Designing a minibinder against a Bacillota phosphotyrosine protein phosphatase

The target was a phosphotyrosine protein phosphatase I domain-containing protein from Bacillota, and the sequence used may represent just one domain of it. The site was a surface of helices and loops carrying both nonpolar and charged side chains.

Target sequence: MRVLFVCTGNTCRSPMAEGLLKEKIRLIGKNKEAIKVSSAGLITVDGLEASEYSIEALNDRGIDIREHRSRRLTVNMIEEADLILTMTRAHKIAVTMKSEKAIGKTYTLKEYVDDTELEMDIADPFGMDMDAYLYCAEEISKALDLVISKITGELI

Starting binder sequence: NEEGLTPRQRRRREFIQRSKERDAEVLERLYEEAEEEQGPSERRERMFRRAKELIIEEFLHALRRV

Structure prediction before any mutation:
Amino acid sequence: MRVLFVCTGNTCRSPMAEGLLKEKIRLIGKNKEAIKVSSAGLITVDGLEASEYSIEALNDRGIDIREHRSRRLTVNMIEEADLILTMTRAHKIAVTMKSEKAIGKTYTLKEYVDDTELEMDIADPFGMDMDAYLYCAEEISKALDLVISKITGELI
Amino acid sequence: NEEGLTPRQRRRREFIQRSKERDAEVLERLYEEAEEEQGPSERRERMFRRAKELIIEEFLHALRRV
């Protein structure tokens, strides 16, 4: 199963989501070879490092994403993914504008986990302080616990 | 605060607002790039308009809750 996270730049939110989900899969010890995790950005260039604050936020959780390099989202990435998880509803629509093959397998992260709260977006911490990145990482982490339960049938 | 918001709630509202404005700018850029590369598309225009509506709806909803 291939899971693809998408945000705008692939330097702030989606690298944290990728790192967090990879670590959560590693910790449960099941299906980790069956679940492949990656990320990409809608408007970016290839090869950018993750934001210092994103690296720091995950480092506080014992997760190292310094090797992350940004990727611009391609139609091939969309086609190969089994599940596409975006940070916002705007990202979700942007992915489907890029390829109709994303329809039916693209969700916002919070939508996918059936979060009934009215706020469906994970806000962009870009240009904000470290507290905004920490809040963002926590929001993503909580949603990813539910993602793992849904895709593996395991409670965390 | 306009509706009894604490400093933390006001900061959260500003954070959400900035994020929604950035999303609108991203959509505009992606739409323009697609129009330049592929020419006009009724499907793309419909999806773009719907995305802008959703951003506005989420923003107005966030203002009422914060």

The starting design, a helical minibinder of 66 residues, could not be placed on the target with confidence. Nothing was measured experimentally; all structures and binding outcomes were computed predictions. A script chose the substitutions, and each variant was made from the running best and compared with it. Substituted positions always refer to the binder.

1. The first variant changed E to N at position 58, in helix 2, where the glutamate had no reliably assigned partners. The modelled interface was essentially unchanged, and the starting design remained the running best. Trading the negative charge for a shorter, neutral amide left the binder's placement uncertain.

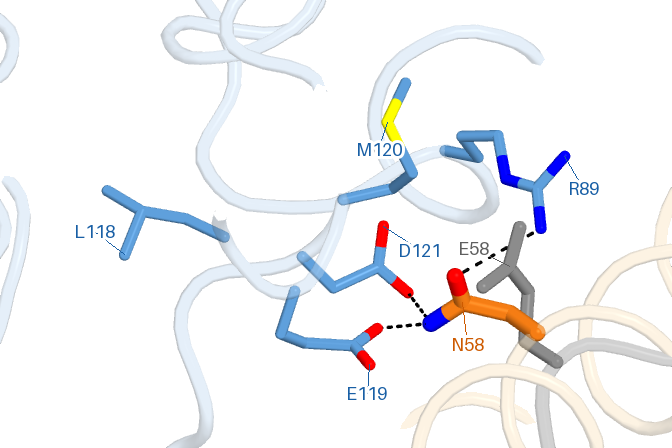
E to N at position 58, with the old side chain gray, the new one orange, and target R89, L118, E119, M120 and D121 blue. The close-ups each come from a single predicted structure, whose polar contacts are dashed; only those that persist from model to model count as bonds in the text.

2. In helix 1, R to Q at position 29 replaced an arginine whose contacts were likewise undefined. This made no appreciable difference to the modelled interface and was not kept. With the neutral glutamine, the binder still lacked a dependable orientation.

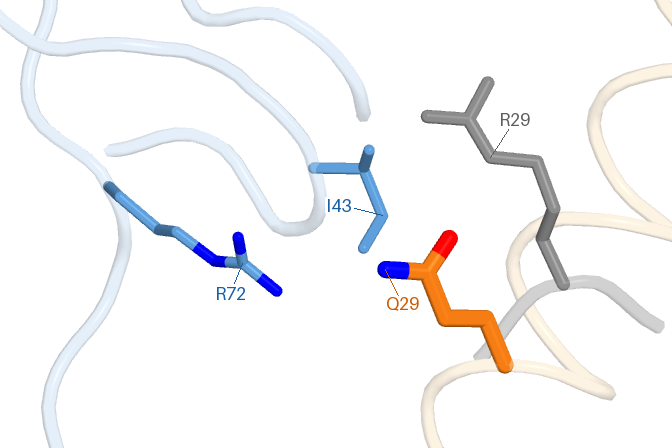
R to Q at position 29, with target I43 and R72.

3. Two helix 1 substitutions came together, R to T at position 18 and L to M at position 27, neither old residue having established contacts. The modelled interface stayed level, and both were dropped. The complex remained too uncertain to interpret either side chain.

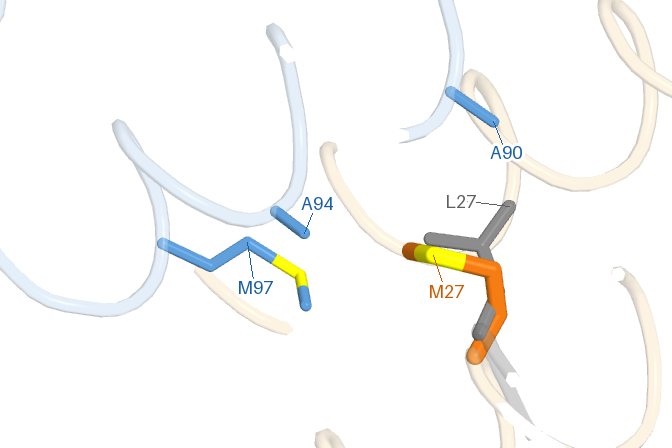
L to M at position 27, with target A90, A94 and M97.

4. F to Q at position 15 put a polar amide in place of a helix 1 aromatic ring with no defined partners. The modelled interface improved greatly, making this the running best. The binder now had a credible placement, with its Q15 hydrogen bonded to the backbone of target A123 and resting against A123, D124 and M128. Glutamine probably helped locate the helix by pairing with exposed loop backbone, as a phenyl ring could not.

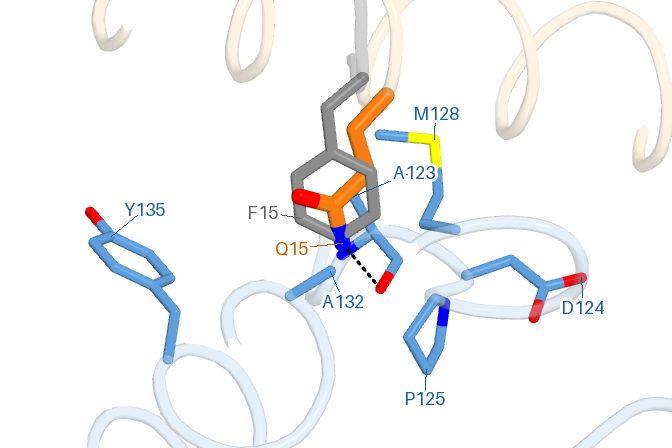
F to Q at position 15, with target A123, D124 and M128.

5. D to I at position 23 accompanied L to F at position 27, both in helix 1. Binder D23 had hydrogen bonded to target T88 and touched A90, close to the like-charged D121, while binder L27 had lain against target A90 and A94. The modelled interface deteriorated sharply, and the pair was discarded. No reliable placement survived. Losing the hydrogen bond or crowding the target helix with a ring could each have been responsible.

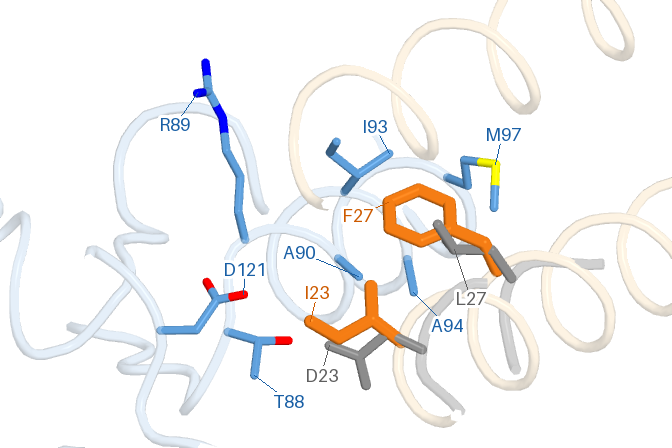
D to I at position 23 and L to F at position 27, overlaid on the earlier design's pose, with target T88, A90 and A94.

6. L to T at position 27 altered only the leucine facing target A90 and A94. The modelled interface deteriorated, so leucine stayed. Threonine merely grazed target A90 and M97, suggesting that it was too short and polar to cover this nonpolar helix face.

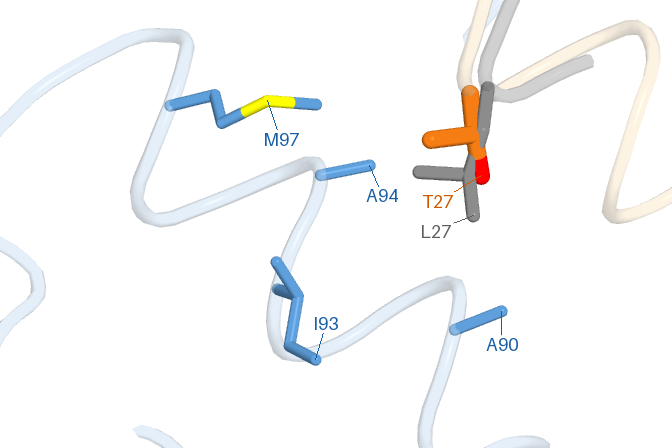
L to T at position 27, with target A90, I93, A94 and M97.

7. M to S at position 47 shortened a helix 2 residue that had leaned on target T96 and M97. Little changed in the modelled interface overall, and the running best stood. Serine only brushed target I93, but binder R22, V26 and L30 gained contacts with target F126, L42 and A94, respectively, perhaps offsetting the loss.

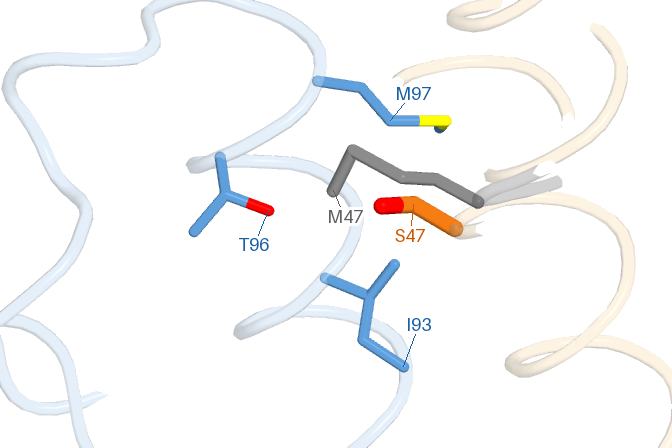
M to S at position 47, with target I93, T96 and M97.

8. R to I at position 18 replaced a helix 1 arginine in faint contact with target G127 and M128. The modelled interface held steady, and the substitution was not retained. Isoleucine settled against target M128, and binder R22 gained a hydrogen bond to the backbone of target F126. The contacts did not explain why these additions brought no benefit.

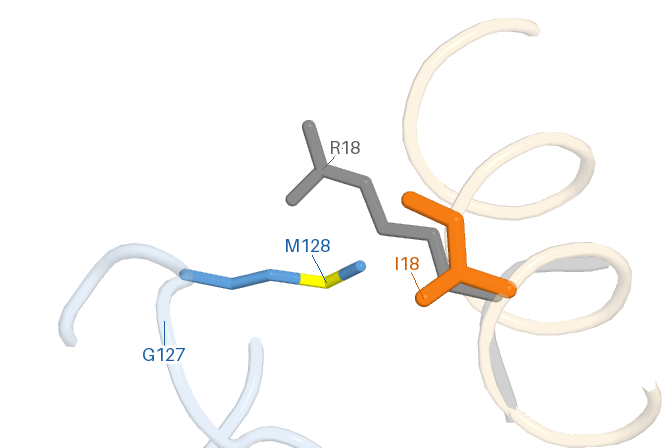
R to I at position 18, with target G127 and M128.

9. L to W at position 27 was paired with E to W at position 33, further along helix 1. The leucine had covered target A90 and A94, and the glutamate had formed a salt bridge with target R72. A large deterioration of the modelled interface ruled the pair out. The binder's position became uncertain, possibly through excess bulk, loss of the salt bridge, or both.

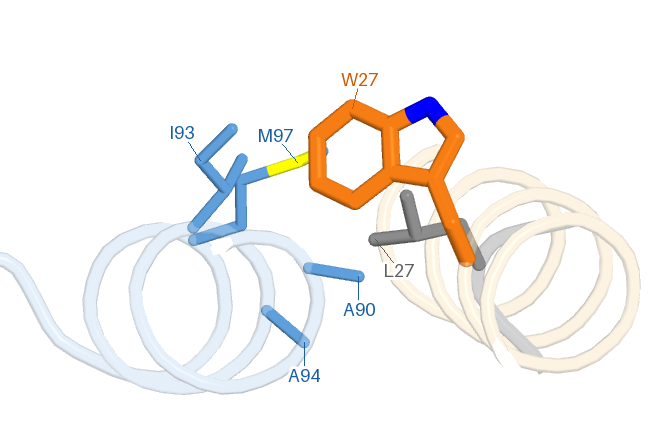
L to W at position 27, with target A90, I93, A94 and M97.

10. R to F at position 29 exchanged an arginine that lay against target I43. The modelled interface neither improved nor deteriorated appreciably, so arginine remained. Phenylalanine met the same target residue, suggesting that a ring and the nonpolar stem of arginine served about equally.

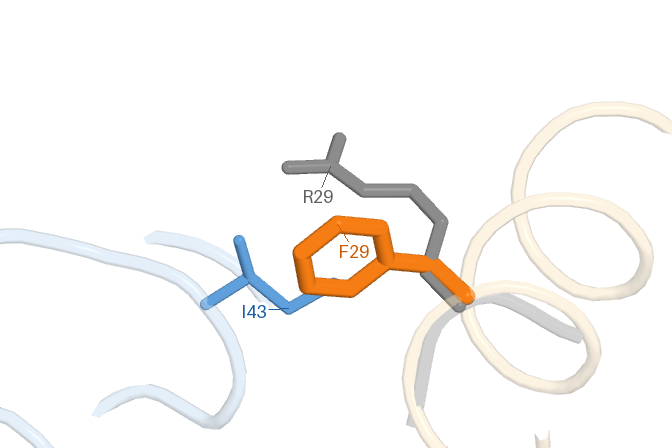
R to F at position 29, with target I43.

11. This variant combined D to T at position 23 with M to H at position 47. The aspartate had hydrogen bonded to target T88, and the methionine had contacted target T96 and M97. The modelled interface deteriorated severely, and neither was kept. The binder could no longer be placed reliably. Threonine may have failed to reproduce the hydrogen bond, or histidine may have fitted poorly; their effects were not separated.

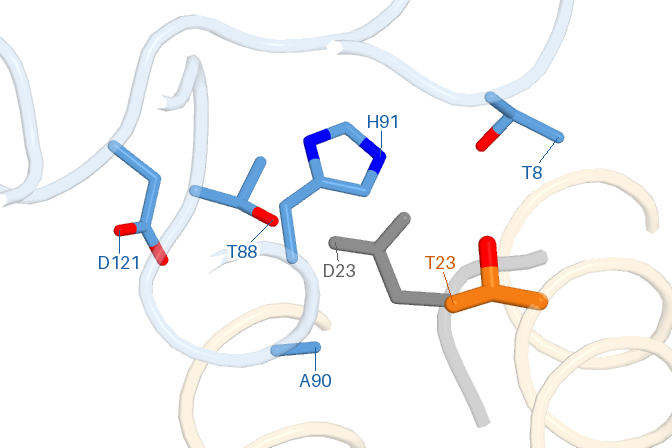
D to T at position 23, with target T88, A90, H91 and D121.

12. In helix 2, M to L at position 47 came with A to G at position 51. The methionine had rested on target T96 and M97, the alanine on target I93. Together they improved the modelled interface and entered the running best. Leucine reached target I93 as well as T96 and M97, while glycine scarcely met I93. Elsewhere, gains included a hydrogen bond from binder R22 to the target F126 backbone, and losses included the salt bridge from binder K20 to target E119. The helix may have seated better, though neither substitution could be credited alone.

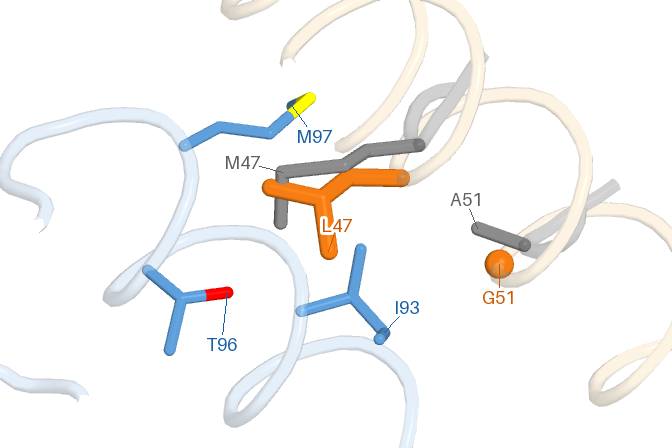
M to L at position 47 and A to G at position 51, with target I93, T96 and M97.

13. R to E at position 50 and H to V at position 61 both fell in helix 2. The arginine had touched target I93 near the like-charged R89, and the histidine had skimmed target L118. With the modelled interface about the same, the running best was unchanged. Glutamate hardly reached target I93, and valine had no steady partner. Any relief of repulsion may have been cancelled as binder L54 lost packing against target I93, and binder E58 against target R89 and M120.

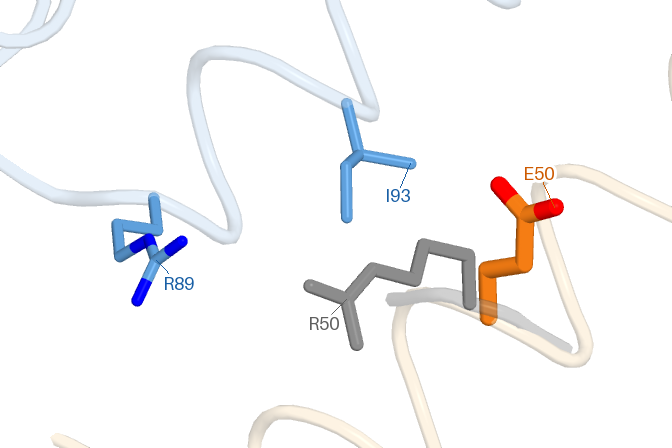
R to E at position 50, with target R89 and I93.

14. L to A at position 54 trimmed a helix 2 side chain that had contacted target R89 and I93. The modelled interface improved, and the alanine was carried forward. It still touched target R89, which gained a salt bridge with binder E57, while binder L27 regained contact with target A90. Removing bulk probably gave the charged pair room to meet.

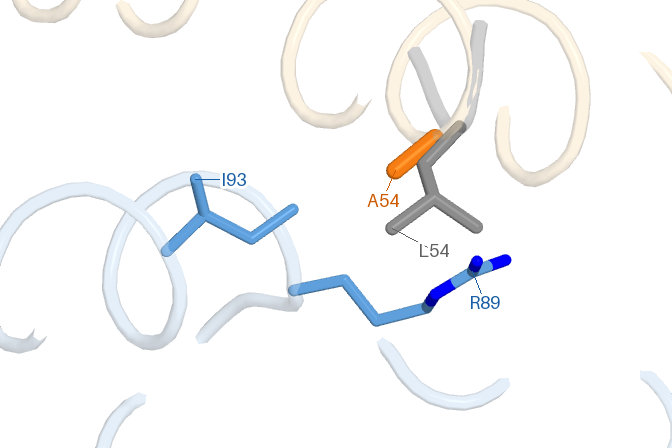
L to A at position 54, with target R89 and I93.

15. D to L at position 23, on its own, replaced the aspartate that hydrogen bonded to target T88 near the acidic D121. The modelled interface deteriorated greatly, and aspartate was retained. The variant had no trustworthy placement, suggesting that the polar interaction was worth more than relief from the nearby like charge.

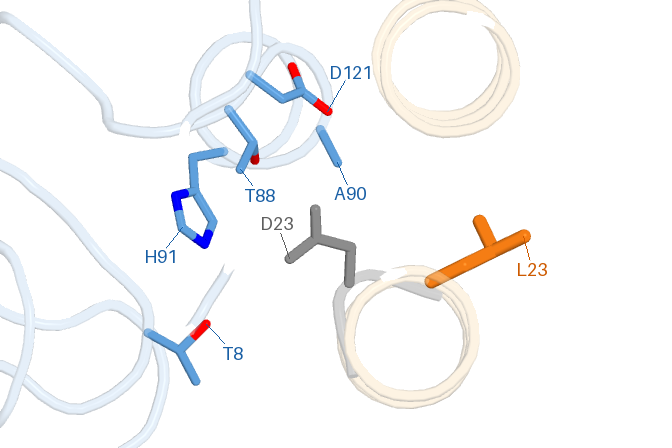
D to L at position 23, overlaid on the earlier design's pose, with target T88, A90, H91 and D121.

16. R to Y at position 11, in helix 1, was combined with R to L at position 65, in helix 2. Binder R11 had formed a salt bridge with target D129, and binder R65 had lightly touched target E119. The modelled interface deteriorated, so both arginines stayed. Tyrosine lay against target M128 and D129, hydrogen bonding to the latter's side chain and backbone, whereas leucine found no lasting contact. Losing positive charge beside this acidic stretch may have outweighed the gains, including a salt bridge from binder R12 to target E139.

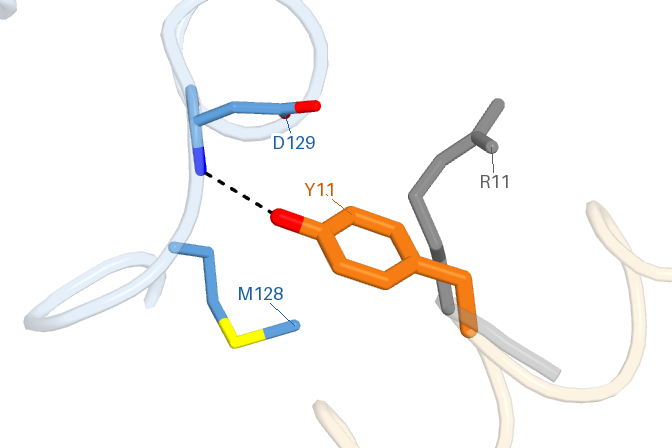
R to Y at position 11, with target M128 and D129.

17. L to V at position 30 and E to D at position 58 shortened a side chain in each helix. The leucine had contacted target L42 and I43; the glutamate had made a salt bridge with target R89 and hydrogen bonds to the M120 and D121 backbone. An improvement in the modelled interface made this the running best. Valine kept the leucine's partners and added target A94 and M97, while aspartate kept the salt bridge without the backbone bonds. Binder R12 also paired with target E139, and binder Q38 hydrogen bonded to the target K98 backbone. The shorter pair may jointly have allowed a closer fit.

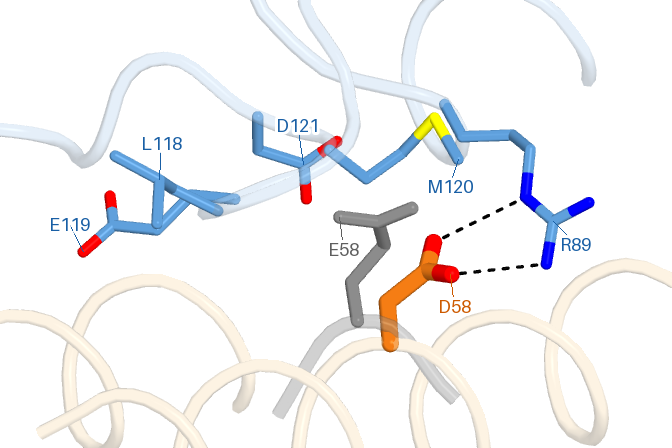
E to D at position 58, with target R89, M120 and D121.

18. V to T at position 26, in helix 1, accompanied E to F at position 57, in helix 2. The valine had nestled against target T8, L42 and I43, and the glutamate had paired with target R89. The modelled interface was comparable, and neither was adopted. Threonine hydrogen bonded to target T8, and binder D23 to target H91, while phenylalanine only grazed target R89. The new hydrogen bonds may have balanced the lost salt bridge.

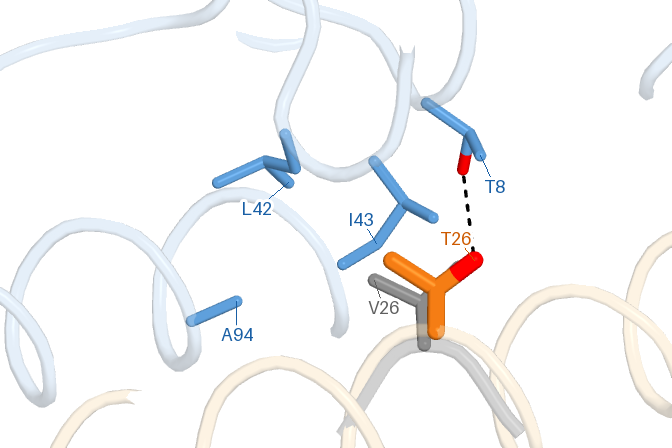
V to T at position 26, with target T8, L42, I43 and A94.

19. D to L at position 23 was joined by H to R at position 61. The aspartate had hydrogen bonded to target T88, and the histidine, by now, to the backbone of target T116 and E117. The modelled interface deteriorated, and both were set aside. This time the binder kept a defined placement, with leucine against target T88, A90 and H91, but arginine had no stable partner. Lost hydrogen bonds at either position could have explained the decline.

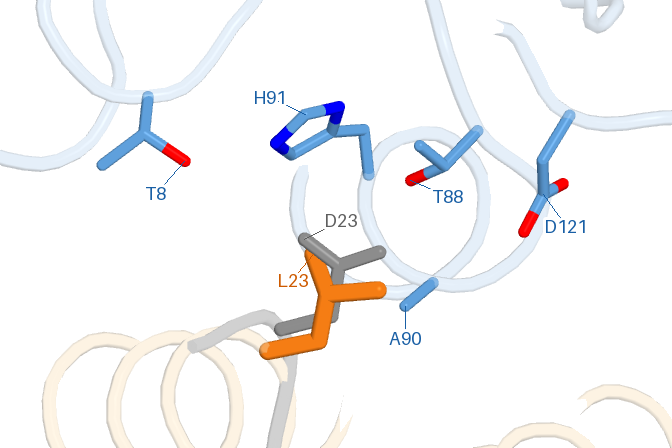
D to L at position 23, with target T8, T88, A90, H91 and D121.

The overall best was variant 17, whose modelled interface was confident and greatly improved over the start. It carried F to Q at position 15, L to V at position 30, M to L at position 47, A to G at position 51, L to A at position 54 and E to D at position 58.

Final binder sequence: NEEGLTPRQRRRREQIQRSKERDAEVLERVYEEAEEEQGPSERRERLFRRGKEAIIEDFLHALRRV

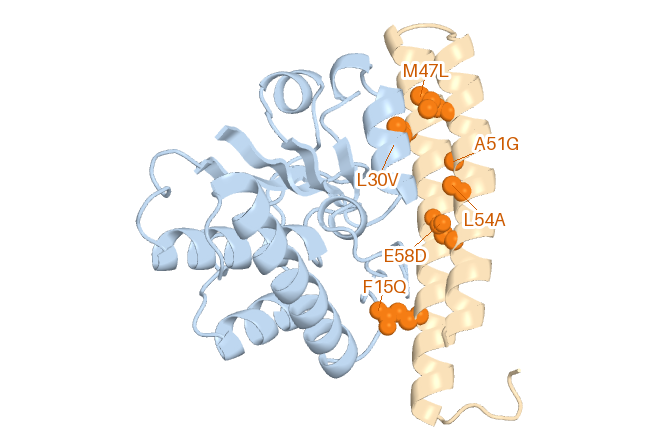
The whole final complex, with the target pale blue, the binder pale orange and side chains that differ from the start as orange spheres.

Along the target's loops, the predictions favored polar binder side chains: glutamine at position 15 for the backbone around target A123 and D124, and aspartate at position 23 for target T88. Positive charges complemented the acidic surface, with binder R11 paired to target D129, binder R12 to target E119 and E139, binder K20 to target D121, and binder R22 to target D124. Acidic binder E33 met target R72, and binder E57 and D58 met target R89, although none of these salt bridges was tested alone.

Against target L42, I43 and the helix face from A90 to M97, the predictions favored medium-sized aliphatic residues at binder positions 27, 30 and 47, with valine or possibly threonine at 26. Small residues suited binder position 54 and, alongside leucine at 47, position 51. The changes to avoid were phenylalanine at 15, replacing the aspartate at 23 and shortening 27 to threonine. Less certainly, since they appeared only in paired substitutions, the predictions also disfavored aromatic rings at 27 and removing the arginines at 11 and 65.